Client: The target is a leucine-rich repeat domain-containing protein from Paenibacillus alvei, possibly just one domain of it. Its sequence is: MKNLEVLNISTNEIRKIAANIKNLKELKMMDLGHNQIEAVPSEIRSLIKLKYLNLSDNKLRELLKKIGN

My starting antibody Fv is: VH: EVQLQQFGAELVKPGASVKISCKASGYTFTDYSMDWVKQSHGKSLEWIGDINPRSGFIVYNQKFKGKATLTVDKSSSTAYMELRSLTSEDTAIYYCARDELDGNSHWGQGTSVTVSS VL: DIVMTQSPSSLSVSAGEKVTMSCKSSQSLFDSDDGKNKLAWYQQKPGQPPKLLISGASTRASGVPDRFTGSGSGTDFTLTISSVQAEDLAVYYCQNNKLINLTFGAGTKLELK

Structure prediction before any mutation:
Amino acid sequence: MKNLEVLNISTNEIRKIAANIKNLKELKMMDLGHNQIEAVPSEIRSLIKLKYLNLSDNKLRELLKKIGN
Amino acid sequence: EVQLQQFGAELVKPGASVKISCKASGYTFTDYSMDWVKQSHGKSLEWIGDINPRSGFIVYNQKFKGKATLTVDKSSSTAYMELRSLTSEDTAIYYCARDELDGNSHWGQGTSVTVSS
Amino acid sequence: DIVMTQSPSSLSVSAGEKVTMSCKSSQSLFDSDDGKNKLAWYQQKPGQPPKLLISGASTRASGVPDRFTGSGSGTDFTLTISSVQAEDLAVYYCQNNKLINLTFGAGTKLELK
Repeated sequence: MKNLEVLNISTNEIRKIAANIKNLKELKMMDLGHNQIEAVPSEIRSLIKLKYLNLSDNKLRELLKKIGN
Repeated sequence: EVQLQQFGAELVKPGASVKISCKASGYTFTDYSMDWVKQSHGKSLEWIGDINPRSGFIVYNQKFKGKATLTVDKSSSTAYMELRSLTSEDTAIYYCARDELDGNSHWGQGTSVTVSS
Repeated sequence: DIVMTQSPSSLSVSAGEKVTMSCKSSQSLFDSDDGKNKLAWYQQKPGQPPKLLISGASTRASGVPDRFTGSGSGTDFTLTISSVQAEDLAVYYCQNNKLINLTFGAGTKLELK
């Protein structure tokens, strides 16, 4: 079961957010700050309960916004 | 039946703002995100951003950050997009479309925004 | 951003003819996580919003006639109309549906002679 509500793996060496993130249907908060992420999968939009996403200090192109509330 | 209702036209002056509505019906509004798409005359489609109507979380195309503000009103099942500081480059048709991940099967009819002095 | 390049920009054909149009992406749209090519095709008739024709590069959306076929993988995709009908007059767009930002090609305009 995909019951995770909080995912905090900031300050790691993660390079990719997998498309199967869509399976975390209960996810409310995701902190991926200080990693090596270069792109965001379109499936981020399926996380209907998501309230907070931190992608600061990654390798994202300037076309993506990093947001708090 | 899923429907996304948009009003057809807005004529606005440069420097003003406009707020476009998209009223959803025929499904549970908070179960699907809403995409917004711009189409300038003679040009392709540009994705503006996506709003999660349950939480209010937004993903913007960086090009439209500061230009577009996406909001929802859950009680009326209505999504909104406000465009600020309008210029002639904002003249376009603006669509809302329900996000279904593999593509958008349900689109509004579009709101034509014309910015003229 | 993933750049989507469509060719040709326009086609003029007679009813009943076979039509093929190309869409190329600057990065692979294949996603090994679910084995899908994250490519969609839309039809836009004059005065109408886009209509989803094909998702996952090759899956017809509900109600789309069998004459529309999507094919290809990776960076090279094709939309084929096996026997063009008058109602197929439209602009056809491909879309990257793999990565944010979602991006569209410039379109292929289909006209009848």

Where is the site?

Consultant: It centres on the target's Ser42–Ser46 helix, with the loops on either side and a patch from Lys16 to Lys22. All structures and binding outcomes here are computed, with nothing measured. H: and L: mark the binder's heavy and light chains, each numbered sequentially; residues without a prefix are the target's.

Client: What does the first trial, L:p.Ile100Tyr, do?

Consultant: It comes out far behind in the prediction. L:Ile100, in CDR-L3, makes a backbone hydrogen bond with Val40 and rests against Val40 and Ser42. The variant has no reliable pose, so the cause is unclear.

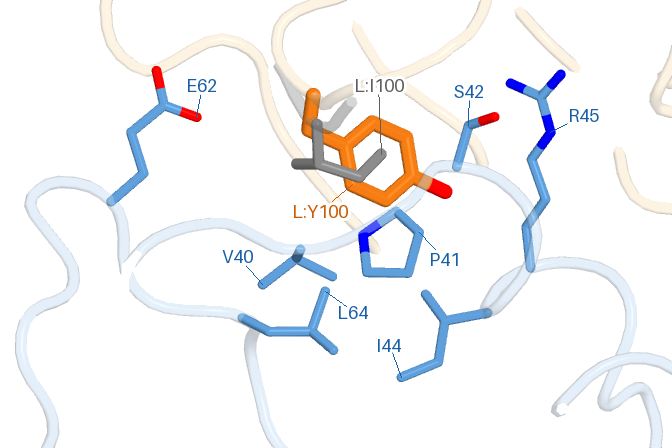
L:p.Ile100Tyr near Val40, Ser42 and Arg45, with the old side chain gray, the new one orange and target residues blue. In every panel, a dashed line is a polar contact in that particular model; the text follows the consensus of the predictions, so the two can differ.

Client: And H:p.Ser33Arg + L:p.Asp33Ala + L:p.Leu102Tyr?

Consultant: The set is predicted to be deleterious. H:Ser33 and L:Leu102 both contact Arg45, while L:Asp33 forms a salt bridge with Lys16. Crowding Arg45 or losing that bridge could hurt, but no trustworthy pose emerges and the effects are inseparable.

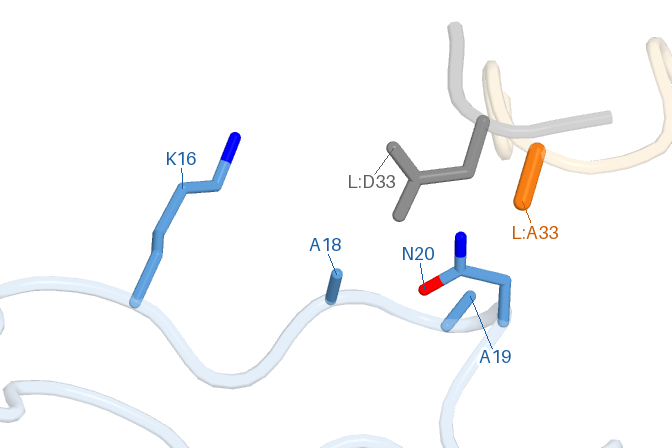
L:p.Asp33Ala beside Lys16, Ala18 and Ala19.

Client: What about H:p.Ser55Asp?

Consultant: Predicted affinity is lower, and the pose uncertain. This CDR-H2 serine hydrogen-bonds to the Leu50 backbone. Aspartate cannot donate such a bond, which may outweigh any attraction to nearby Lys51.

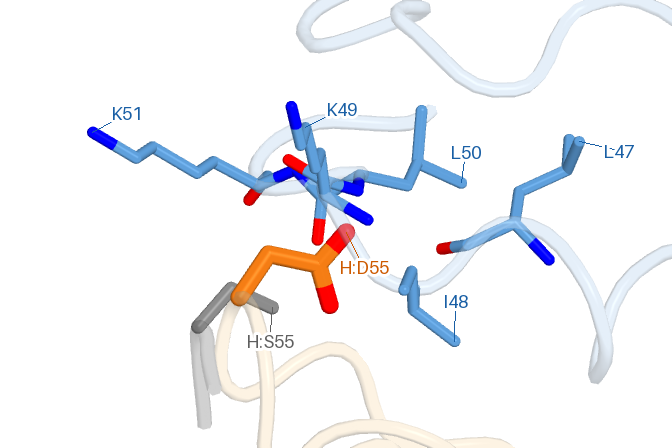
H:p.Ser55Asp overlaid on the earlier pose, near Leu50 and Lys51.

Client: How does L:p.Asn101Met fare?

Consultant: It is predicted to be neutral and is not kept. The CDR-L3 asparagine only grazes Leu64, and methionine finds no lasting contact.

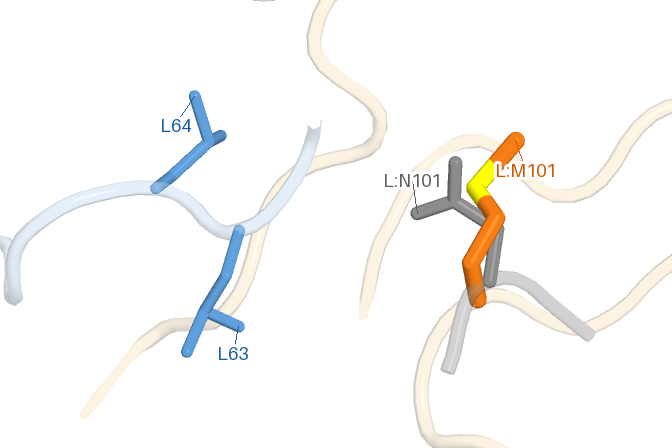
L:p.Asn101Met near Leu63 and Leu64.

Client: Next is H:p.Asp50Trp + H:p.Phe57Val + L:p.Lys98Ser.

Consultant: That is far inferior by the score, with no dependable pose. H:Asp50 lies against Arg45, H:Phe57 covers Leu50 and Leu53, and L:Lys98 bonds to Ser42 through its backbone. Bulk beside Arg45 and reduced hydrophobic cover are both plausible causes.

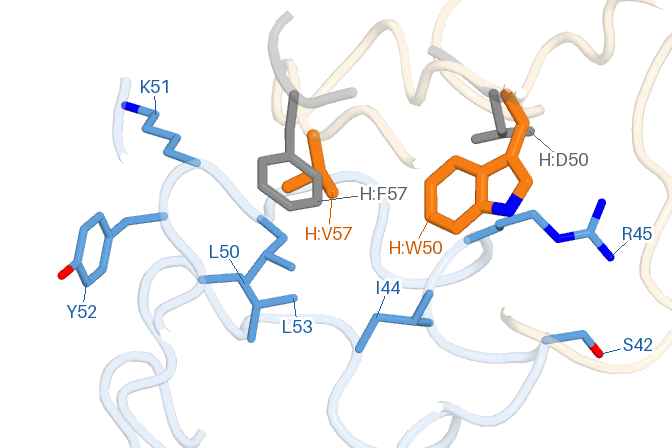
H:p.Asp50Trp + H:p.Phe57Val overlaid on the earlier pose, near Arg45, Leu50 and Leu53.

Client: And H:p.Asn52Ile?

Consultant: Predicted affinity is much lower. From CDR-H2, the asparagine hydrogen-bonds to the backbone of Leu47, Ile48 and Leu50. Isoleucine's side chain has no polar group, which probably explains why the model cannot settle on a pose.

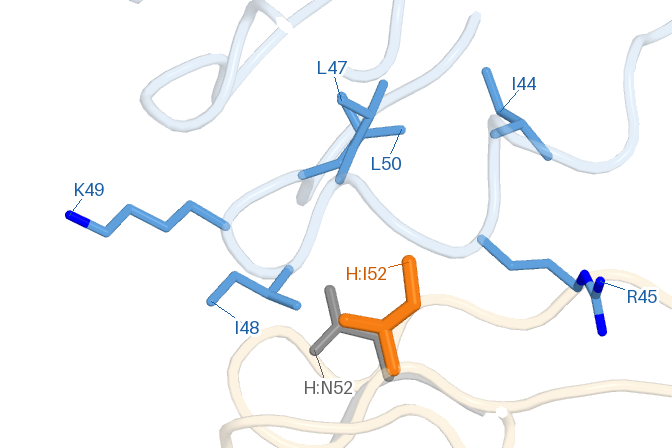
H:p.Asn52Ile overlaid on the earlier pose, near Leu47, Ile48 and Leu50.

Client: What happens with L:p.Asp34Leu?

Consultant: It is predicted to be beneficial and becomes the current lead. The CDR-L1 aspartate bridges to Lys22 but also sits near the like-charged Glu43. Leucine instead nestles against Ala19. Less repulsion and a nonpolar contact apparently outweigh losing the bridge and L:Asp33's hydrogen bond to Ala19.

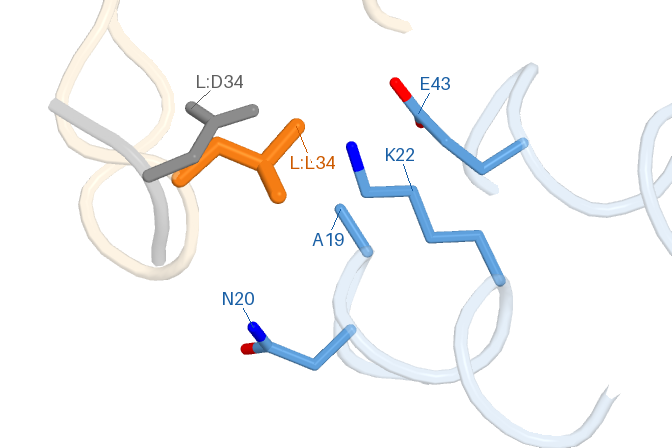
L:p.Asp34Leu among Ala19, Lys22 and Glu43.

Client: Then H:p.Asp35Leu + H:p.Arg54Gln + L:p.Asn101Tyr?

Consultant: The trio comes out ahead in the prediction, and all three join the current lead. H:Leu35 gives up a salt bridge and just brushes Arg45. H:Gln54 keeps contact with Ile48 while removing a positive charge beside Lys49, and L:Tyr101 reaches Leu63. L:Ile100 also gains a backbone hydrogen bond to Arg45. No single substitution can take the credit.

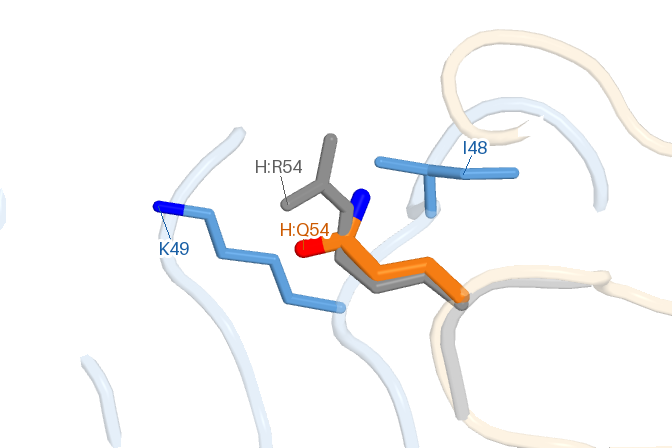
H:p.Arg54Gln beside Ile48 and Lys49.

Client: How about H:p.Phe57Leu + L:p.Leu99Glu + L:p.Ile100Asp?

Consultant: They are predicted to be strongly deleterious, leaving no credible pose. H:Phe57 contacts Leu50, Leu53 and Gly68, L:Leu99 skims Ala39 through Ser42, and L:Ile100 lies against Val40 and Ile44. Two acids on this largely nonpolar stretch may be costly, as may losing the ring.

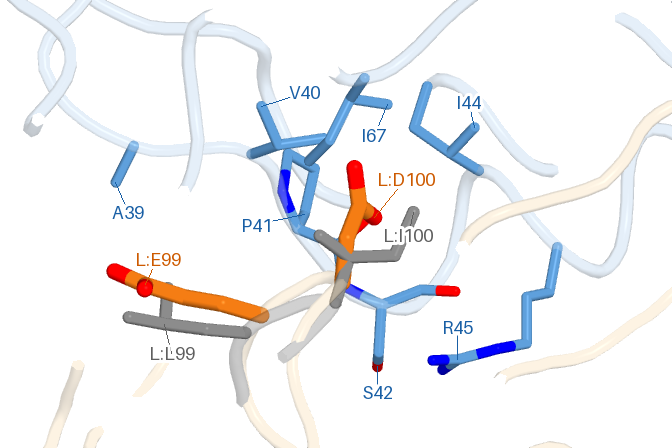
L:p.Leu99Glu + L:p.Ile100Asp overlaid on the earlier pose, near Val40, Ser42 and Ile44.

Client: And H:p.Asp31Leu + H:p.Asn52Val + H:p.Pro53Tyr?

Consultant: This comes out behind in the prediction. H:Val52 still meets Ile48 but loses the hydrogen bonds to the Leu47 and Ile48 backbone. Position H:31 remains marginal, and H:Tyr53 gives up proline's faint contact with Ile48. The lost bonds are a likely cause, though this trial cannot isolate them.

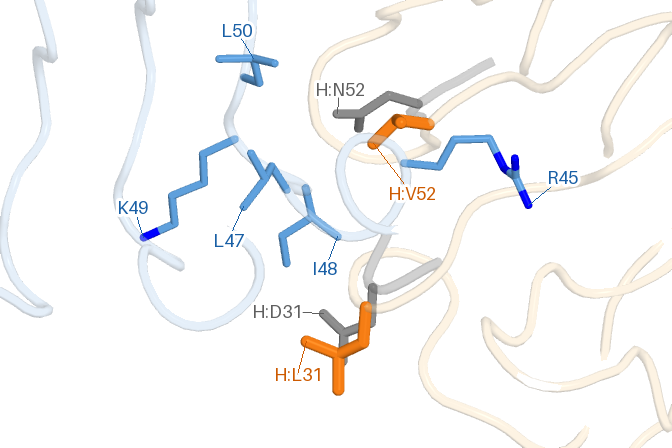
H:p.Asp31Leu + H:p.Asn52Val near Leu47 and Ile48.

Client: What does L:p.Tyr101Gly do?

Consultant: Predicted affinity is far lower, with no reliable pose. The ring that meets Leu63 is gone, but asparagine and methionine manage without that contact in the starting background. Glycine may therefore also loosen CDR-L3.

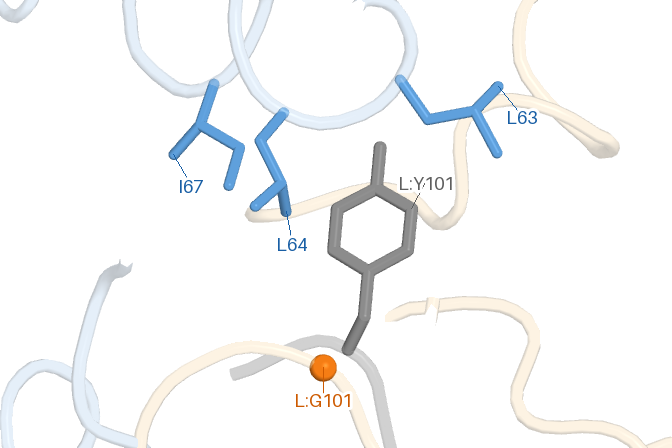
L:p.Tyr101Gly overlaid on the earlier pose, near Leu63, Leu64 and Ile67.

Client: And H:p.Leu101Ile, in CDR-H3?

Consultant: It is level by the score, so leucine stays. Isoleucine adds Ser42 and Arg45 to leucine's contacts with Glu43 and Ser46, but H:Ser33 loses its hydrogen bond to Arg45 and like charges draw closer nearby. These changes may cancel.

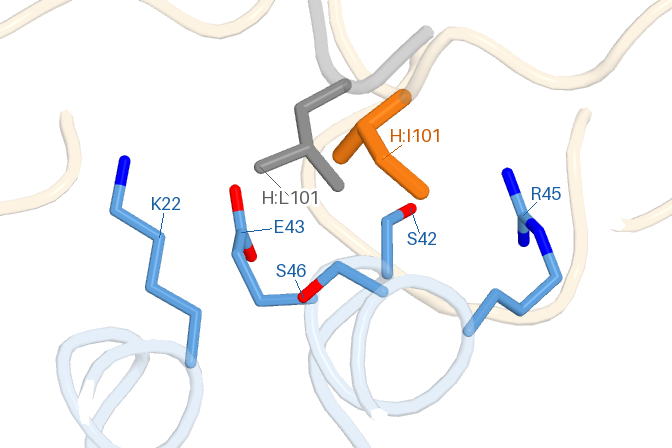
H:p.Leu101Ile beside Ser42, Glu43, Arg45 and Ser46.

Client: What about H:p.Asp31Leu alone?

Consultant: It comes out far behind in the prediction, without a convincing pose. This CDR-H1 aspartate hardly reaches Ile48, so its contacts do not explain a loss larger than that of the triple containing it.

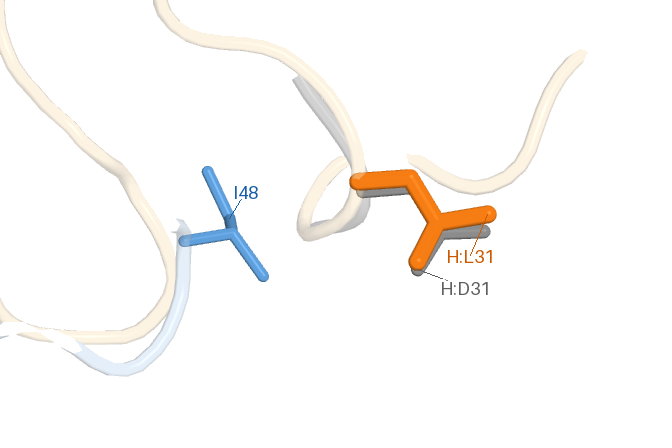
H:p.Asp31Leu overlaid on the earlier pose, near Ile48.

Client: Next, H:p.Leu35Tyr + H:p.Asn52Asp + H:p.Phe57Tyr?

Consultant: The combination is far inferior by the score, and its pose is unresolved. Aspartate lacks the amide donor that H:Asn52 offers the target backbone. The tyrosines add bulk near Arg45 and a hydroxyl by Leu50 and Leu53. Any of these could be responsible.

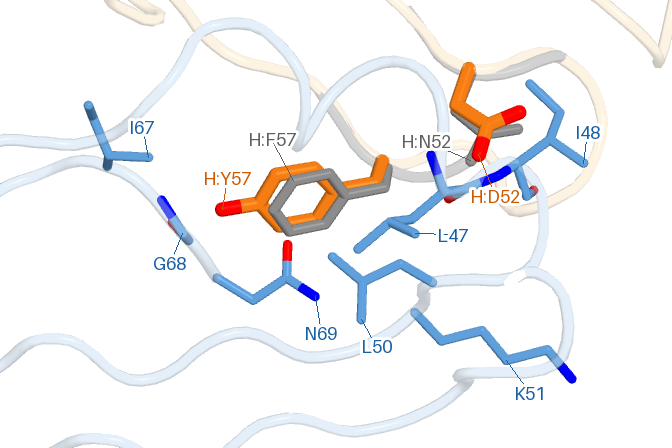
H:p.Asn52Asp + H:p.Phe57Tyr overlaid on the earlier pose, near Leu47, Ile48 and Leu50.

Client: And L:p.Ile100Tyr, this time on the current lead?

Consultant: Predicted affinity is higher, and the substitution is carried forward. Tyrosine keeps the backbone hydrogen bonds with Val40 and Arg45 and extends the packing from Val40 and Ile44 to Ser42 and Arg45, although H:Phe57 leaves Leu50. The same substitution is strongly deleterious in the first trial's prediction, so the ring presumably depends on one or more of the intervening changes.

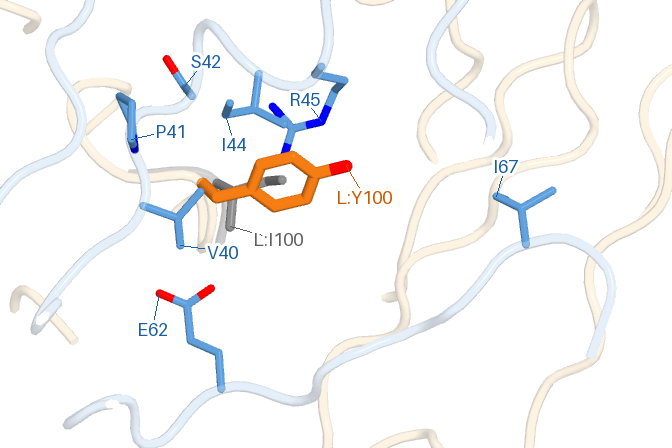
L:p.Ile100Tyr among Val40, Ser42, Ile44 and Arg45.

Client: How does H:p.Gln54Asp fare?

Consultant: It is inferior by the score. Glutamine lies against Ile48, whereas aspartate scarcely reaches Ile48 or Lys49. Arginine can also reach Ile48, so length seems to matter more than a complementary charge.

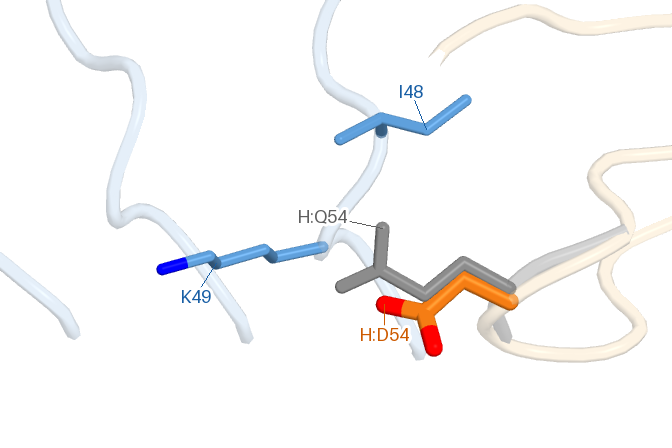
H:p.Gln54Asp beside Ile48 and Lys49.

Client: And H:p.Leu101Gln?

Consultant: It is predicted to be neutral and is not adopted. Leucine contacts Lys22, Glu43 and Ser46, and glutamine retains only Ser46. Together with the isoleucine result, this suggests a tolerant position.

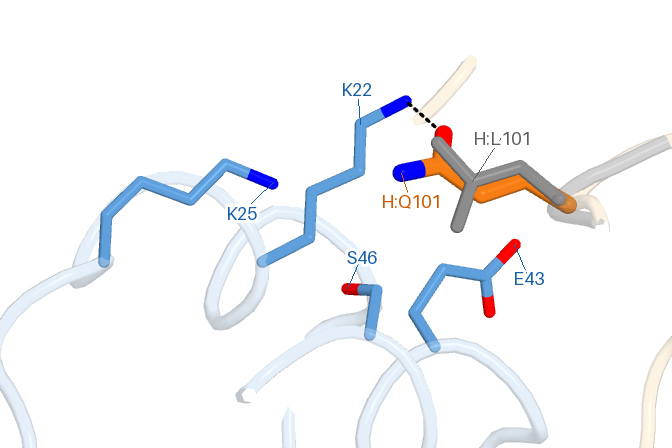
H:p.Leu101Gln near Lys22, Glu43 and Ser46.

Client: Which design is best overall?

Consultant: The one carrying H:p.Asp35Leu + H:p.Arg54Gln + L:p.Asp34Leu + L:p.Ile100Tyr + L:p.Asn101Tyr. It comes out far ahead of the start in the prediction, with moderate confidence in its interface. Its sequence is: VH: EVQLQQFGAELVKPGASVKISCKASGYTFTDYSMLWVKQSHGKSLEWIGDINPQSGFIVYNQKFKGKATLTVDKSSSTAYMELRSLTSEDTAIYYCARDELDGNSHWGQGTSVTVSS VL: DIVMTQSPSSLSVSAGEKVTMSCKSSQSLFDSDLGKNKLAWYQQKPGQPPKLLISGASTRASGVPDRFTGSGSGTDFTLTISSVQAEDLAVYYCQNNKLYYLTFGAGTKLELK

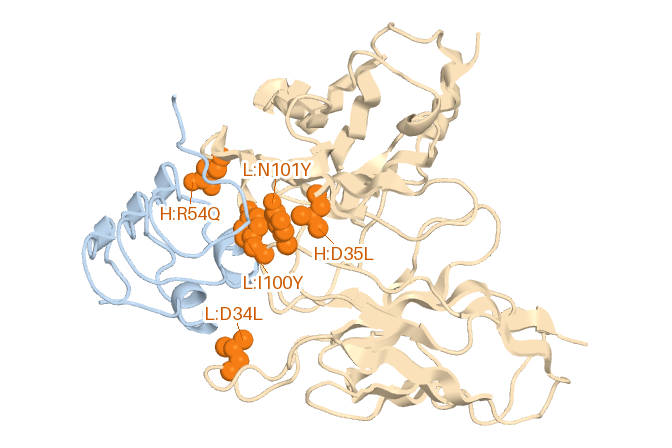
The whole final complex, with the target pale blue, the binder pale orange and side chains that differ from the start as orange spheres.

Client: So what does this target want from a binder?

Consultant: The predictions favor enclosing Arg45, with acids at H:50 and H:99 for salt bridges, serine at H:33, and leucines at H:35 and L:102. They favor small hydrogen-bond donors, H:Asn52 and H:Ser55, against the backbone around Ile48 and Leu50, with H:Gln54 reaching Ile48 and H:Phe57 covering Leu53 and Ile67.

On the light chain, CDR-L3 holds Val40 and Ser42 through its backbone, and tyrosine at L:100 is favored only with the other substitutions in place. L:Asp33 and L:Lys38 pair with Lys16 and Glu43, while L:34 does better with leucine against Ala19.

The predictions disfavor nonpolar residues at H:52, aspartate at H:54 or H:55, leucine at H:31 and glycine at L:101. Large side chains at H:33, H:35 or H:50 and acids at L:99 or L:100 also look risky, though that evidence comes only from combined substitutions.